Scientist: What is the target, and where does the binder sit?

Colleague: The target is the cell division protein ZapA from Bacillaceae. The site is a helical surface where acidic side chains surround a hydrophobic patch. All structures and binding outcomes here are computed, not measured.

Scientist: The target sequence is: MDQGSDKIKTVVTIYNQQYTVVGNERSEHVQEAATFINDKMKELKRSNPSLTGTQLAVLAALNISNDYIALKRANEKDED

The starting binder, a 112-residue nanobody, is: EVQLVESGGGLVQAGGSLRLSCVASGINSNLLYAAWYRQPPGNERDWVATILLTSTAYADSVKGRFTVSRDNAKNTLYLQMNSLEPEDTATYYCWDRRRGIWGQGTLVTVSS

Modelled complex:
């Protein structure tokens, strides 16, 4: 359900940096998404302490993208 | 239809542990993309933790104390809660994000 016609502004912190996200999603949703990225980056850093911030962000995005593709495939099977 | 049933709640002393379960039933039921929420007495429902396949995310207030996991063979989502504090007192809800459905909740009371 749309909570109105105005865009929603949410400030998130990912790996000690702030980002402003403007869109139609509720702030709680945006905060959860940011937490997913942040937690993945911290997990990757623990596993590989030499990774740079850029490497952490790219690997986190890749891991989450892989999960997205796997979920898409699972949803396609459920439709059979 | 898919139904979610939470269990494992109860009364526990501060510092204690509980494991909550959320069992999904119905055709094509699974918990590949699911979350735990909690509603403290007289307050709004707060996000606790999310699992998406292998990735997990936790609210800051529970990070390091709570662990979400899934048993695909049993279509069950778990929330292991350690080092419980009185502030963790709430009704805990399972949320199936793929299907947009909630369970009925299980009450956790943490006494000091």
């Amino acid at each position: 359900m749309d909570q109105g016609s105005d865009k929603i502004k949410t400030v998130v912190t990912i790996y000690n940096q702030q980002y402003t996200v403007v869109g139609n999603e509720r702030s709680e949703h945006v905060q959860e998404a940011a937490t997913f990225i942040n937690d993945k980056m911290k997990e990757l850093k623990r596993s590989n302490p030499s990774l740079t911030g850029t490497q952490l962000a790219v690997l986190a995005a890749l891991n989450i993208s892989n999960d997205y593709i796997a979920l898409k495939r699972a949803n396609e099977k459920d439709e059979d | 239809e898919v139904q979610l049933v939470e269990s494992g709640g109860g009364l526990v002393q501060a510092g204690g542990s509980l494991r909550l379960s959320c069992v999904a039933s119905g055709i094509n039921s699974n918990l590949l993309y699911a979350a735990w929420y909690r509603q403290p007495p007289g307050n709004e429902r707060d996000w606790v933790a999310t699992i998406l396949l292998t990735s997990t995310a936790y609210a800051d207030s529970v990070k390091g104390r709570f662990t979400v996991s899934r048993d695909n063979a049993k279509n069950t989502l778990y929330l292991q809660m350690n080092s419980l504090e009185p502030e963790d007192t709430a009704t805990y809800y399972c949320w199936d994000r793929r299907r947009g459905i909630w369970g009925q909740g299980t009450l956790v009371t943490v006494s000091s």

How do they meet?

Colleague: Numbering runs sequentially along each chain, without an antibody scheme. The binder's CDR2 loop covers target Phe36, Asp67 and Leu71. Its CDR3 arginines pair with target Glu32 and Asp78, while CDR1 and the framework add further contacts.

Scientist: Does p.Leu52Trp + p.Arg97Asn leave the binder's affinity intact?

Colleague: No, predicted affinity drops. In the starting binder, CDR2 Leu52 rests against target Phe36, Asp67 and Leu71, and CDR3 Arg97 forms a salt bridge with target Glu32. The variant cannot be placed reliably. Added bulk or lost charge could be responsible, but their effects cannot be separated.

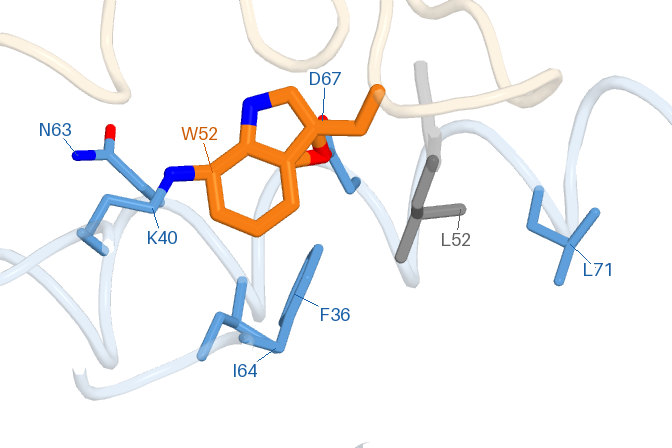
The p.Leu52Trp substitution near target Phe36, Asp67 and Leu71, with the old side chain gray, the new one orange and target residues blue. In every panel, a dashed line is a polar contact in that particular model; the text follows the consensus of the predictions, so the two can differ.

Scientist: Would p.Leu53Val strengthen the binder's grip?

Colleague: Yes, it is predicted to strengthen binding, and this becomes the current lead. The shorter CDR2 side chain stays against target Asp67 and Ala70 while easing off Leu71. Binder Arg98 also gains packing and a hydrogen bond at target Ala74, so valine may let the loops settle more favorably.

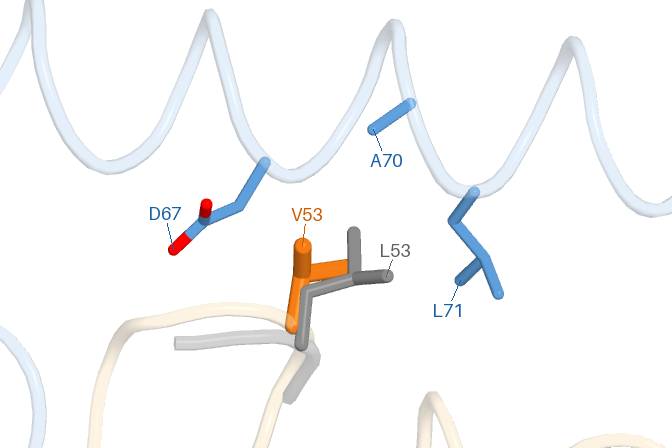
The p.Leu53Val substitution beside target Asp67, Ala70 and Leu71.

Scientist: Rate p.Ser29Arg as positive, negative or null for affinity.

Colleague: Null, most likely, by the prediction. Neither serine nor arginine at this CDR1 position keeps hold of the target. Extra positive charge apparently offers little without a partner in reach, so serine stays.

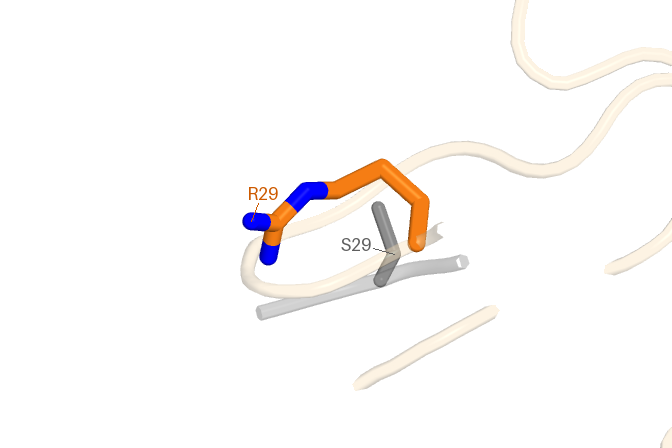
The p.Ser29Arg substitution, with no target residue close enough to draw.

Scientist: Evaluate p.Thr54Val: better binder, worse binder or equivalent?

Colleague: A far worse binder, as modelled. Thr54 in CDR2 hydrogen-bonds to target Asp67 through both backbone and side chain, and the variant has no dependable binding arrangement. Valine is similar in shape but lacks the hydroxyl, suggesting that the carboxylate needs that polar partner.

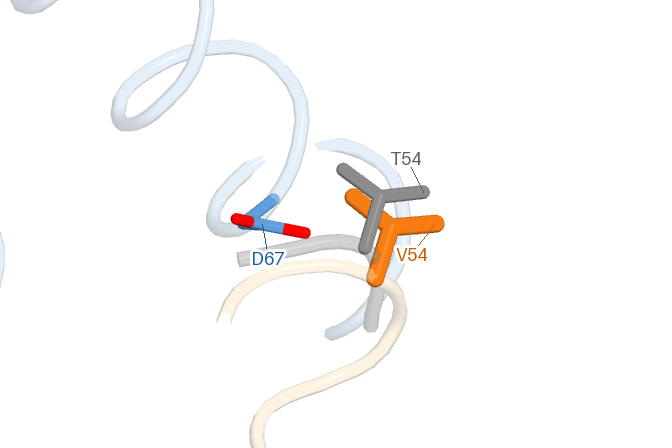
The p.Thr54Val substitution next to target Asp67.

Scientist: Is affinity unchanged by p.Ser55Met?

Colleague: No, predicted affinity actually increases, and Met55 joins Val53 in the current lead. This CDR2 position gives up its side-chain hydrogen bond to target Asp67 but keeps the backbone one. Still touching target Phe36, it now reaches Lys40, Asn63 and Ile64 too. Broader packing by the long, flexible side chain probably outweighs the lost bond.

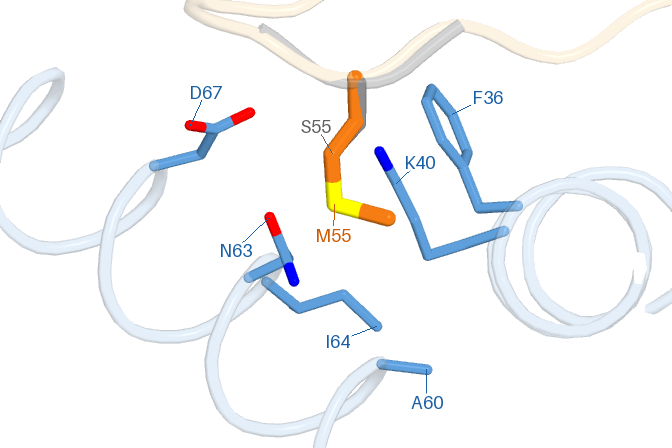
The p.Ser55Met substitution among target Phe36, Lys40, Asn63, Ile64 and Asp67.

Scientist: Would p.Leu52Arg tighten the grip?

Colleague: No, the predicted grip is much weaker. Binder Leu52 lies against target Phe36 and Asp67, whereas with arginine no convincing complex emerges. Despite the nearby aspartate, a long, charged side chain seems poorly suited to the space leucine fills.

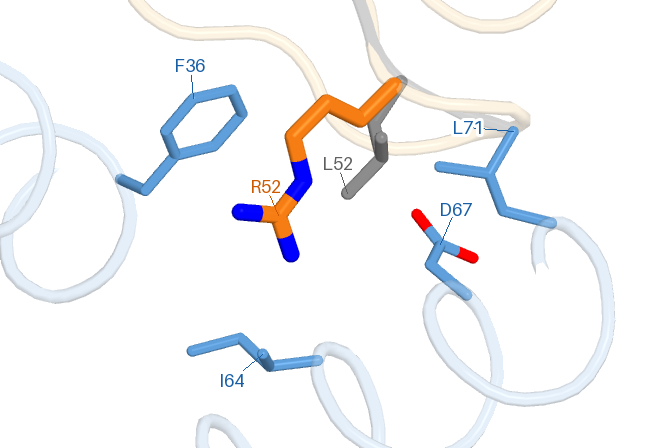
The p.Leu52Arg variant laid onto the earlier design's pose, near target Phe36, Ile64, Asp67 and Leu71.

Scientist: Is p.Arg98Tyr positive, negative or null for affinity?

Colleague: Most likely negative, as computed. Arg98 in CDR3 touches target Leu71 and Ala74, hydrogen-bonds to Asn75 and the Ala74 backbone, and forms a salt bridge with Asp78. Tyrosine only lies against Leu71 and Asn75. Binder Asn30 and Arg99 pick up hydrogen bonds to target Asn75, but these apparently cannot replace arginine's polar network.

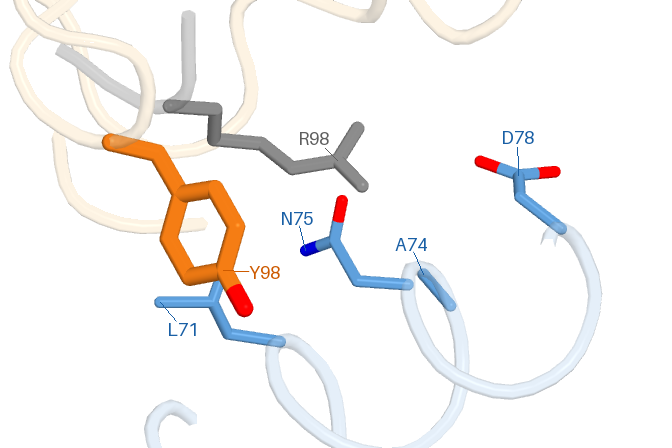
The p.Arg98Tyr substitution beside target Leu71, Ala74, Asn75 and Asp78.

Scientist: Does p.Leu52Asp make a better, worse or equivalent binder?

Colleague: A far worse one, by the prediction. Leucine's fit against target Phe36 and Asp67 gives way to an uncertain placement of the whole binder. Aspartate probably pays for shedding water beside an aromatic ring, and it may also repel Asp67.

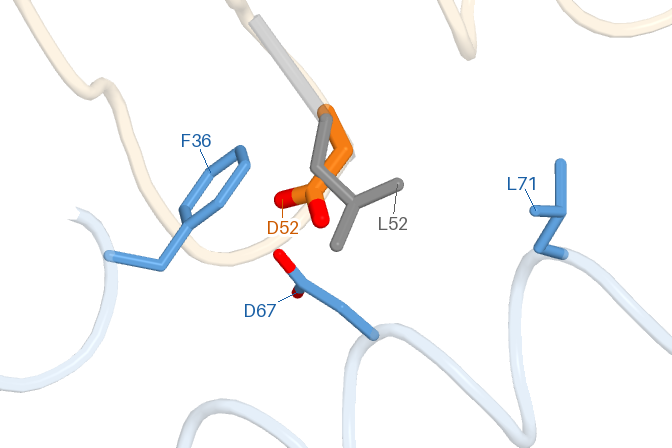
The p.Leu52Asp variant laid onto the earlier design's pose, near target Phe36, Asp67 and Leu71.

Scientist: Does p.Asn30Ser + p.Arg97His leave affinity intact?

Colleague: Yes, predicted affinity is about the same, and the current lead stays. Position 30 in CDR1 has no lasting target contact with either side chain. Binder His97 only grazes target Glu32, where arginine makes a salt bridge. The contacts do not explain why that loss is tolerated.

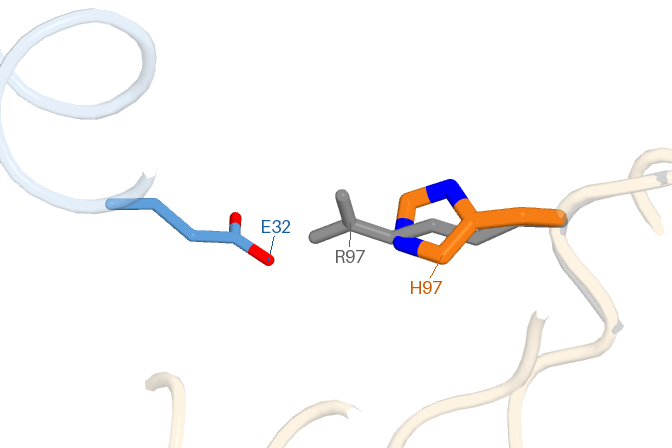
The p.Arg97His substitution near target Glu32.

Scientist: Would p.Val53Gly + p.Thr56Ile strengthen binding?

Colleague: No, modelled binding weakens sharply, with no trustworthy placement. In CDR2, Val53 meets target Asp67, Ala70 and, in the current lead, Leu71, while Thr56 skims target Phe36 and Asp39. Glycine could remove packing and loosen the loop, but isoleucine may share the blame.

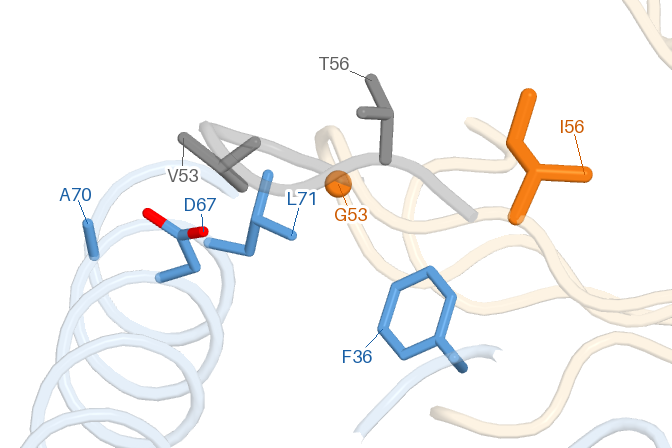
The p.Val53Gly + p.Thr56Ile substitutions with target Phe36, Asp67, Ala70 and Leu71.

Scientist: Rate p.Arg97His alone: positive, negative or null?

Colleague: Negative, most likely, for predicted affinity. The salt bridge to target Glu32 again dwindles to a glancing contact, and binder Leu52 loses its contact with target Asp67. Shorter and mostly uncharged, histidine is presumably a poorer partner for glutamate. Why it fares better alongside p.Asn30Ser is unclear.

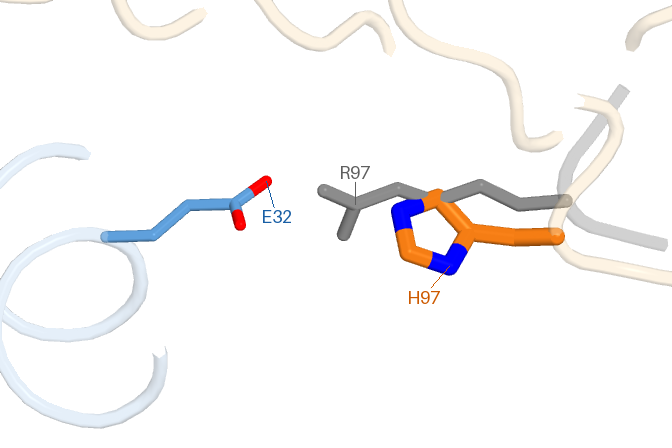
The p.Arg97His substitution beside target Glu32.

Scientist: Evaluate p.Leu32Arg: better, worse or equivalent?

Colleague: Far worse, in the prediction. Leu32 in CDR1 just brushes target Leu71 and Ala74, while arginine presses on Ala74 and forms a salt bridge with Asp78. However, binder Asn28 loses target Asp78, and binder Arg98 loses its Leu71 packing and its bond to the Ala74 backbone. The new charge pair seems to disrupt more than it adds.

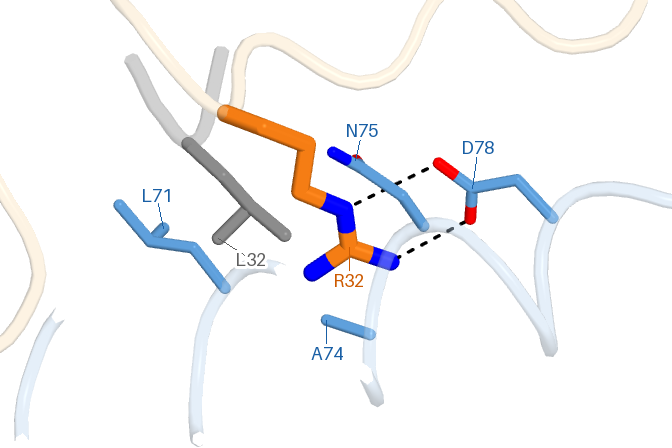
The p.Leu32Arg substitution, with the old binder laid onto the new pose, near target Leu71, Ala74, Asn75 and Asp78.

Scientist: Does p.Tyr33Trp preserve affinity?

Colleague: No, computed affinity drops. Either ring at this CDR1 position rests on target Leu71. With tryptophan, binder Arg97 gains a hydrogen bond to target His29, but binder Arg98 loses its hold on target Ala74. The larger ring may nudge CDR3 out of place.

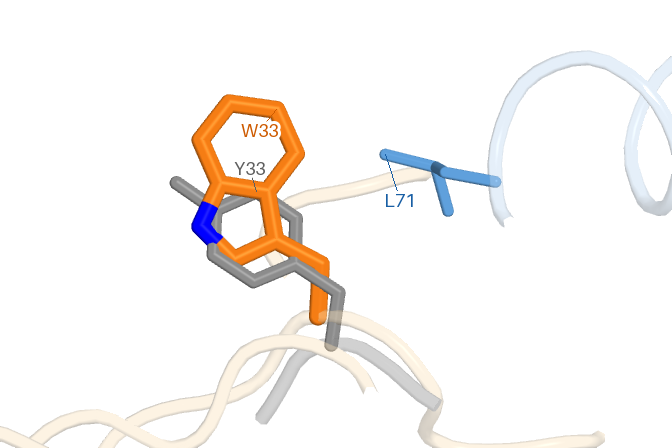
The p.Tyr33Trp substitution against target Leu71.

Scientist: Would p.Val53Ile + p.Ala57Thr improve the grip?

Colleague: No, the expected grip is far weaker, and the binder finds no clear seat. In the current lead's CDR2, Val53 contacts target Asp67, Ala70 and Leu71, and Ala57 contacts target Thr35 and Phe36. Both substitutions add bulk, so crowding is plausible, though neither is isolated.

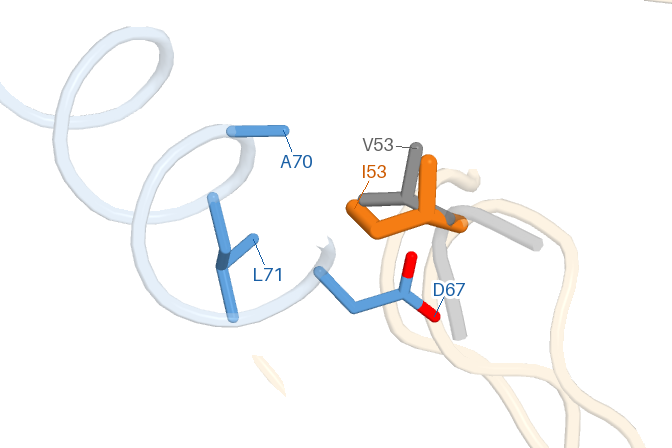
The p.Val53Ile substitution, with the variant laid onto the earlier design's pose, near target Asp67, Ala70 and Leu71.

Scientist: How does p.Leu52Phe rate: positive, negative or null?

Colleague: Strongly negative, most likely, for modelled affinity. Phenylalanine keeps target Phe36 and Asp67 and adds Tyr68 and Leu71, which binder Leu32 now meets too. Yet binder Val53 leaves target Ala70, and binder Arg98 leaves target Ala74. The ring may wedge its neighbors away while gaining contacts itself.

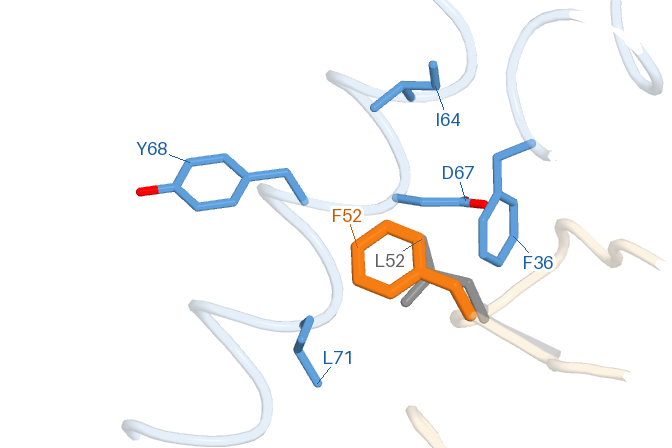
The p.Leu52Phe substitution among target Phe36, Ile64, Asp67, Tyr68 and Leu71.

Scientist: Evaluate p.Thr56Phe: better binder, worse binder or equivalent?

Colleague: A worse binder, as predicted. Both side chains make only faint contact with target Phe36 and Asp39. The aromatic ring gains no real packing, and the contacts leave the decline unexplained.

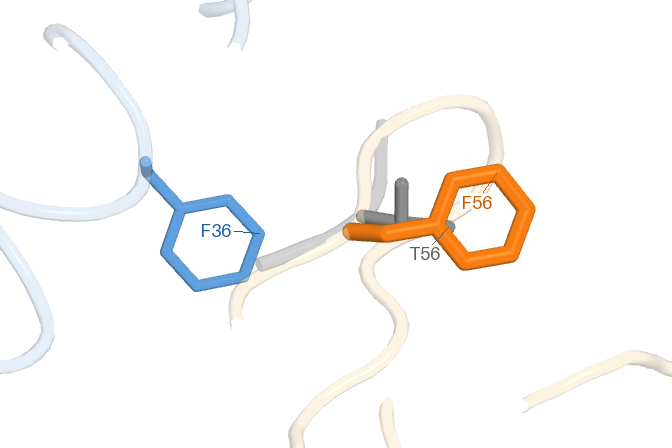
The p.Thr56Phe substitution near target Phe36.

Scientist: Does p.Tyr58Ile + p.Arg97Lys leave affinity where it is?

Colleague: No, predicted affinity actually increases, and both enter the current lead. Position 58 in CDR2 keeps its backbone hydrogen bond to target Asp39, which needs no particular side chain. Binder Lys97 retains the positive charge and the salt bridge to target Glu32. These unchanged contacts do not account for the gain, and neither substitution can be credited alone.

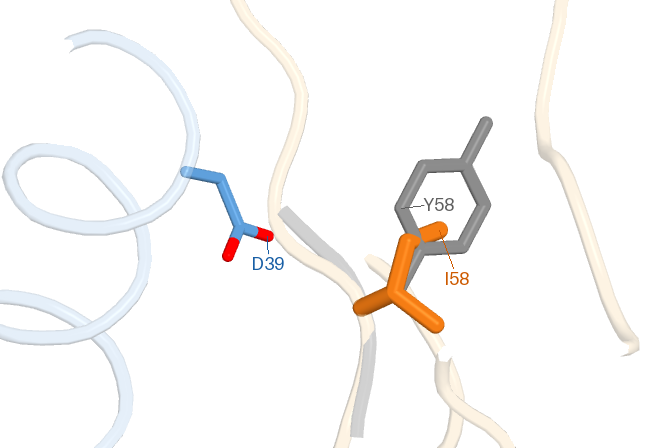
The p.Tyr58Ile substitution beside target Asp39.

Scientist: Which design is best overall?

Colleague: The one carrying p.Leu53Val + p.Ser55Met + p.Tyr58Ile + p.Arg97Lys. It is predicted to bind far better than the starting design, with moderate confidence in its interface.

Its sequence is: EVQLVESGGGLVQAGGSLRLSCVASGINSNLLYAAWYRQPPGNERDWVATILVTMTAIADSVKGRFTVSRDNAKNTLYLQMNSLEPEDTATYYCWDKRRGIWGQGTLVTVSS

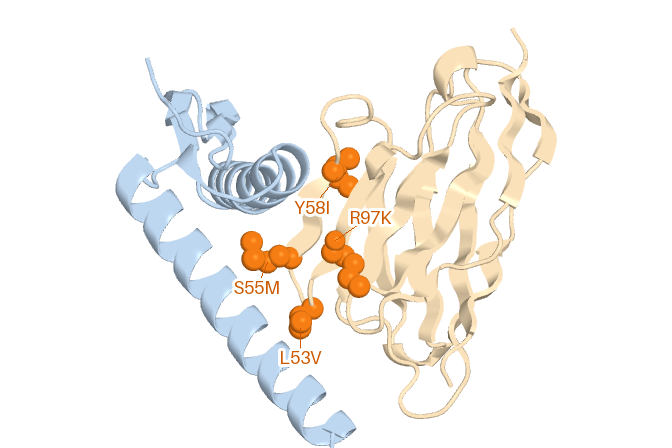
The final complex, with the target pale blue, the binder pale orange and side chains that differ from the start as orange spheres.

Scientist: What does this target want from a binder?

Colleague: The predictions favor a closely fitted CDR2 over target Phe36 and Asp67. On the binder, that means leucine at 52, compact valine at 53, threonine's hydroxyl at 54 for target Asp67, and flexible methionine at 55 reaching target Lys40, Asn63 and Ile64.

Around that core, they favor positive charges facing the target's acids: binder Arg98 at target Asp78, with its hold on Ala74, and lysine or arginine at binder 97 for target Glu32. Binder 58 bonds through its backbone, and isoleucine there is favored together with Lys97. Binder Trp47, Thr50, Lys63 and Arg99 also make contacts, though no variant probes them.

The predictions argue against charge or aromatic bulk at binder 52, larger rings at 33, phenylalanine at 56, arginine at 32 and tyrosine at 98. Glycine or isoleucine at 53, isoleucine at 56 and threonine at 57 are suspect, but only from paired substitutions. They favor added contacts that leave the neighboring ones in place.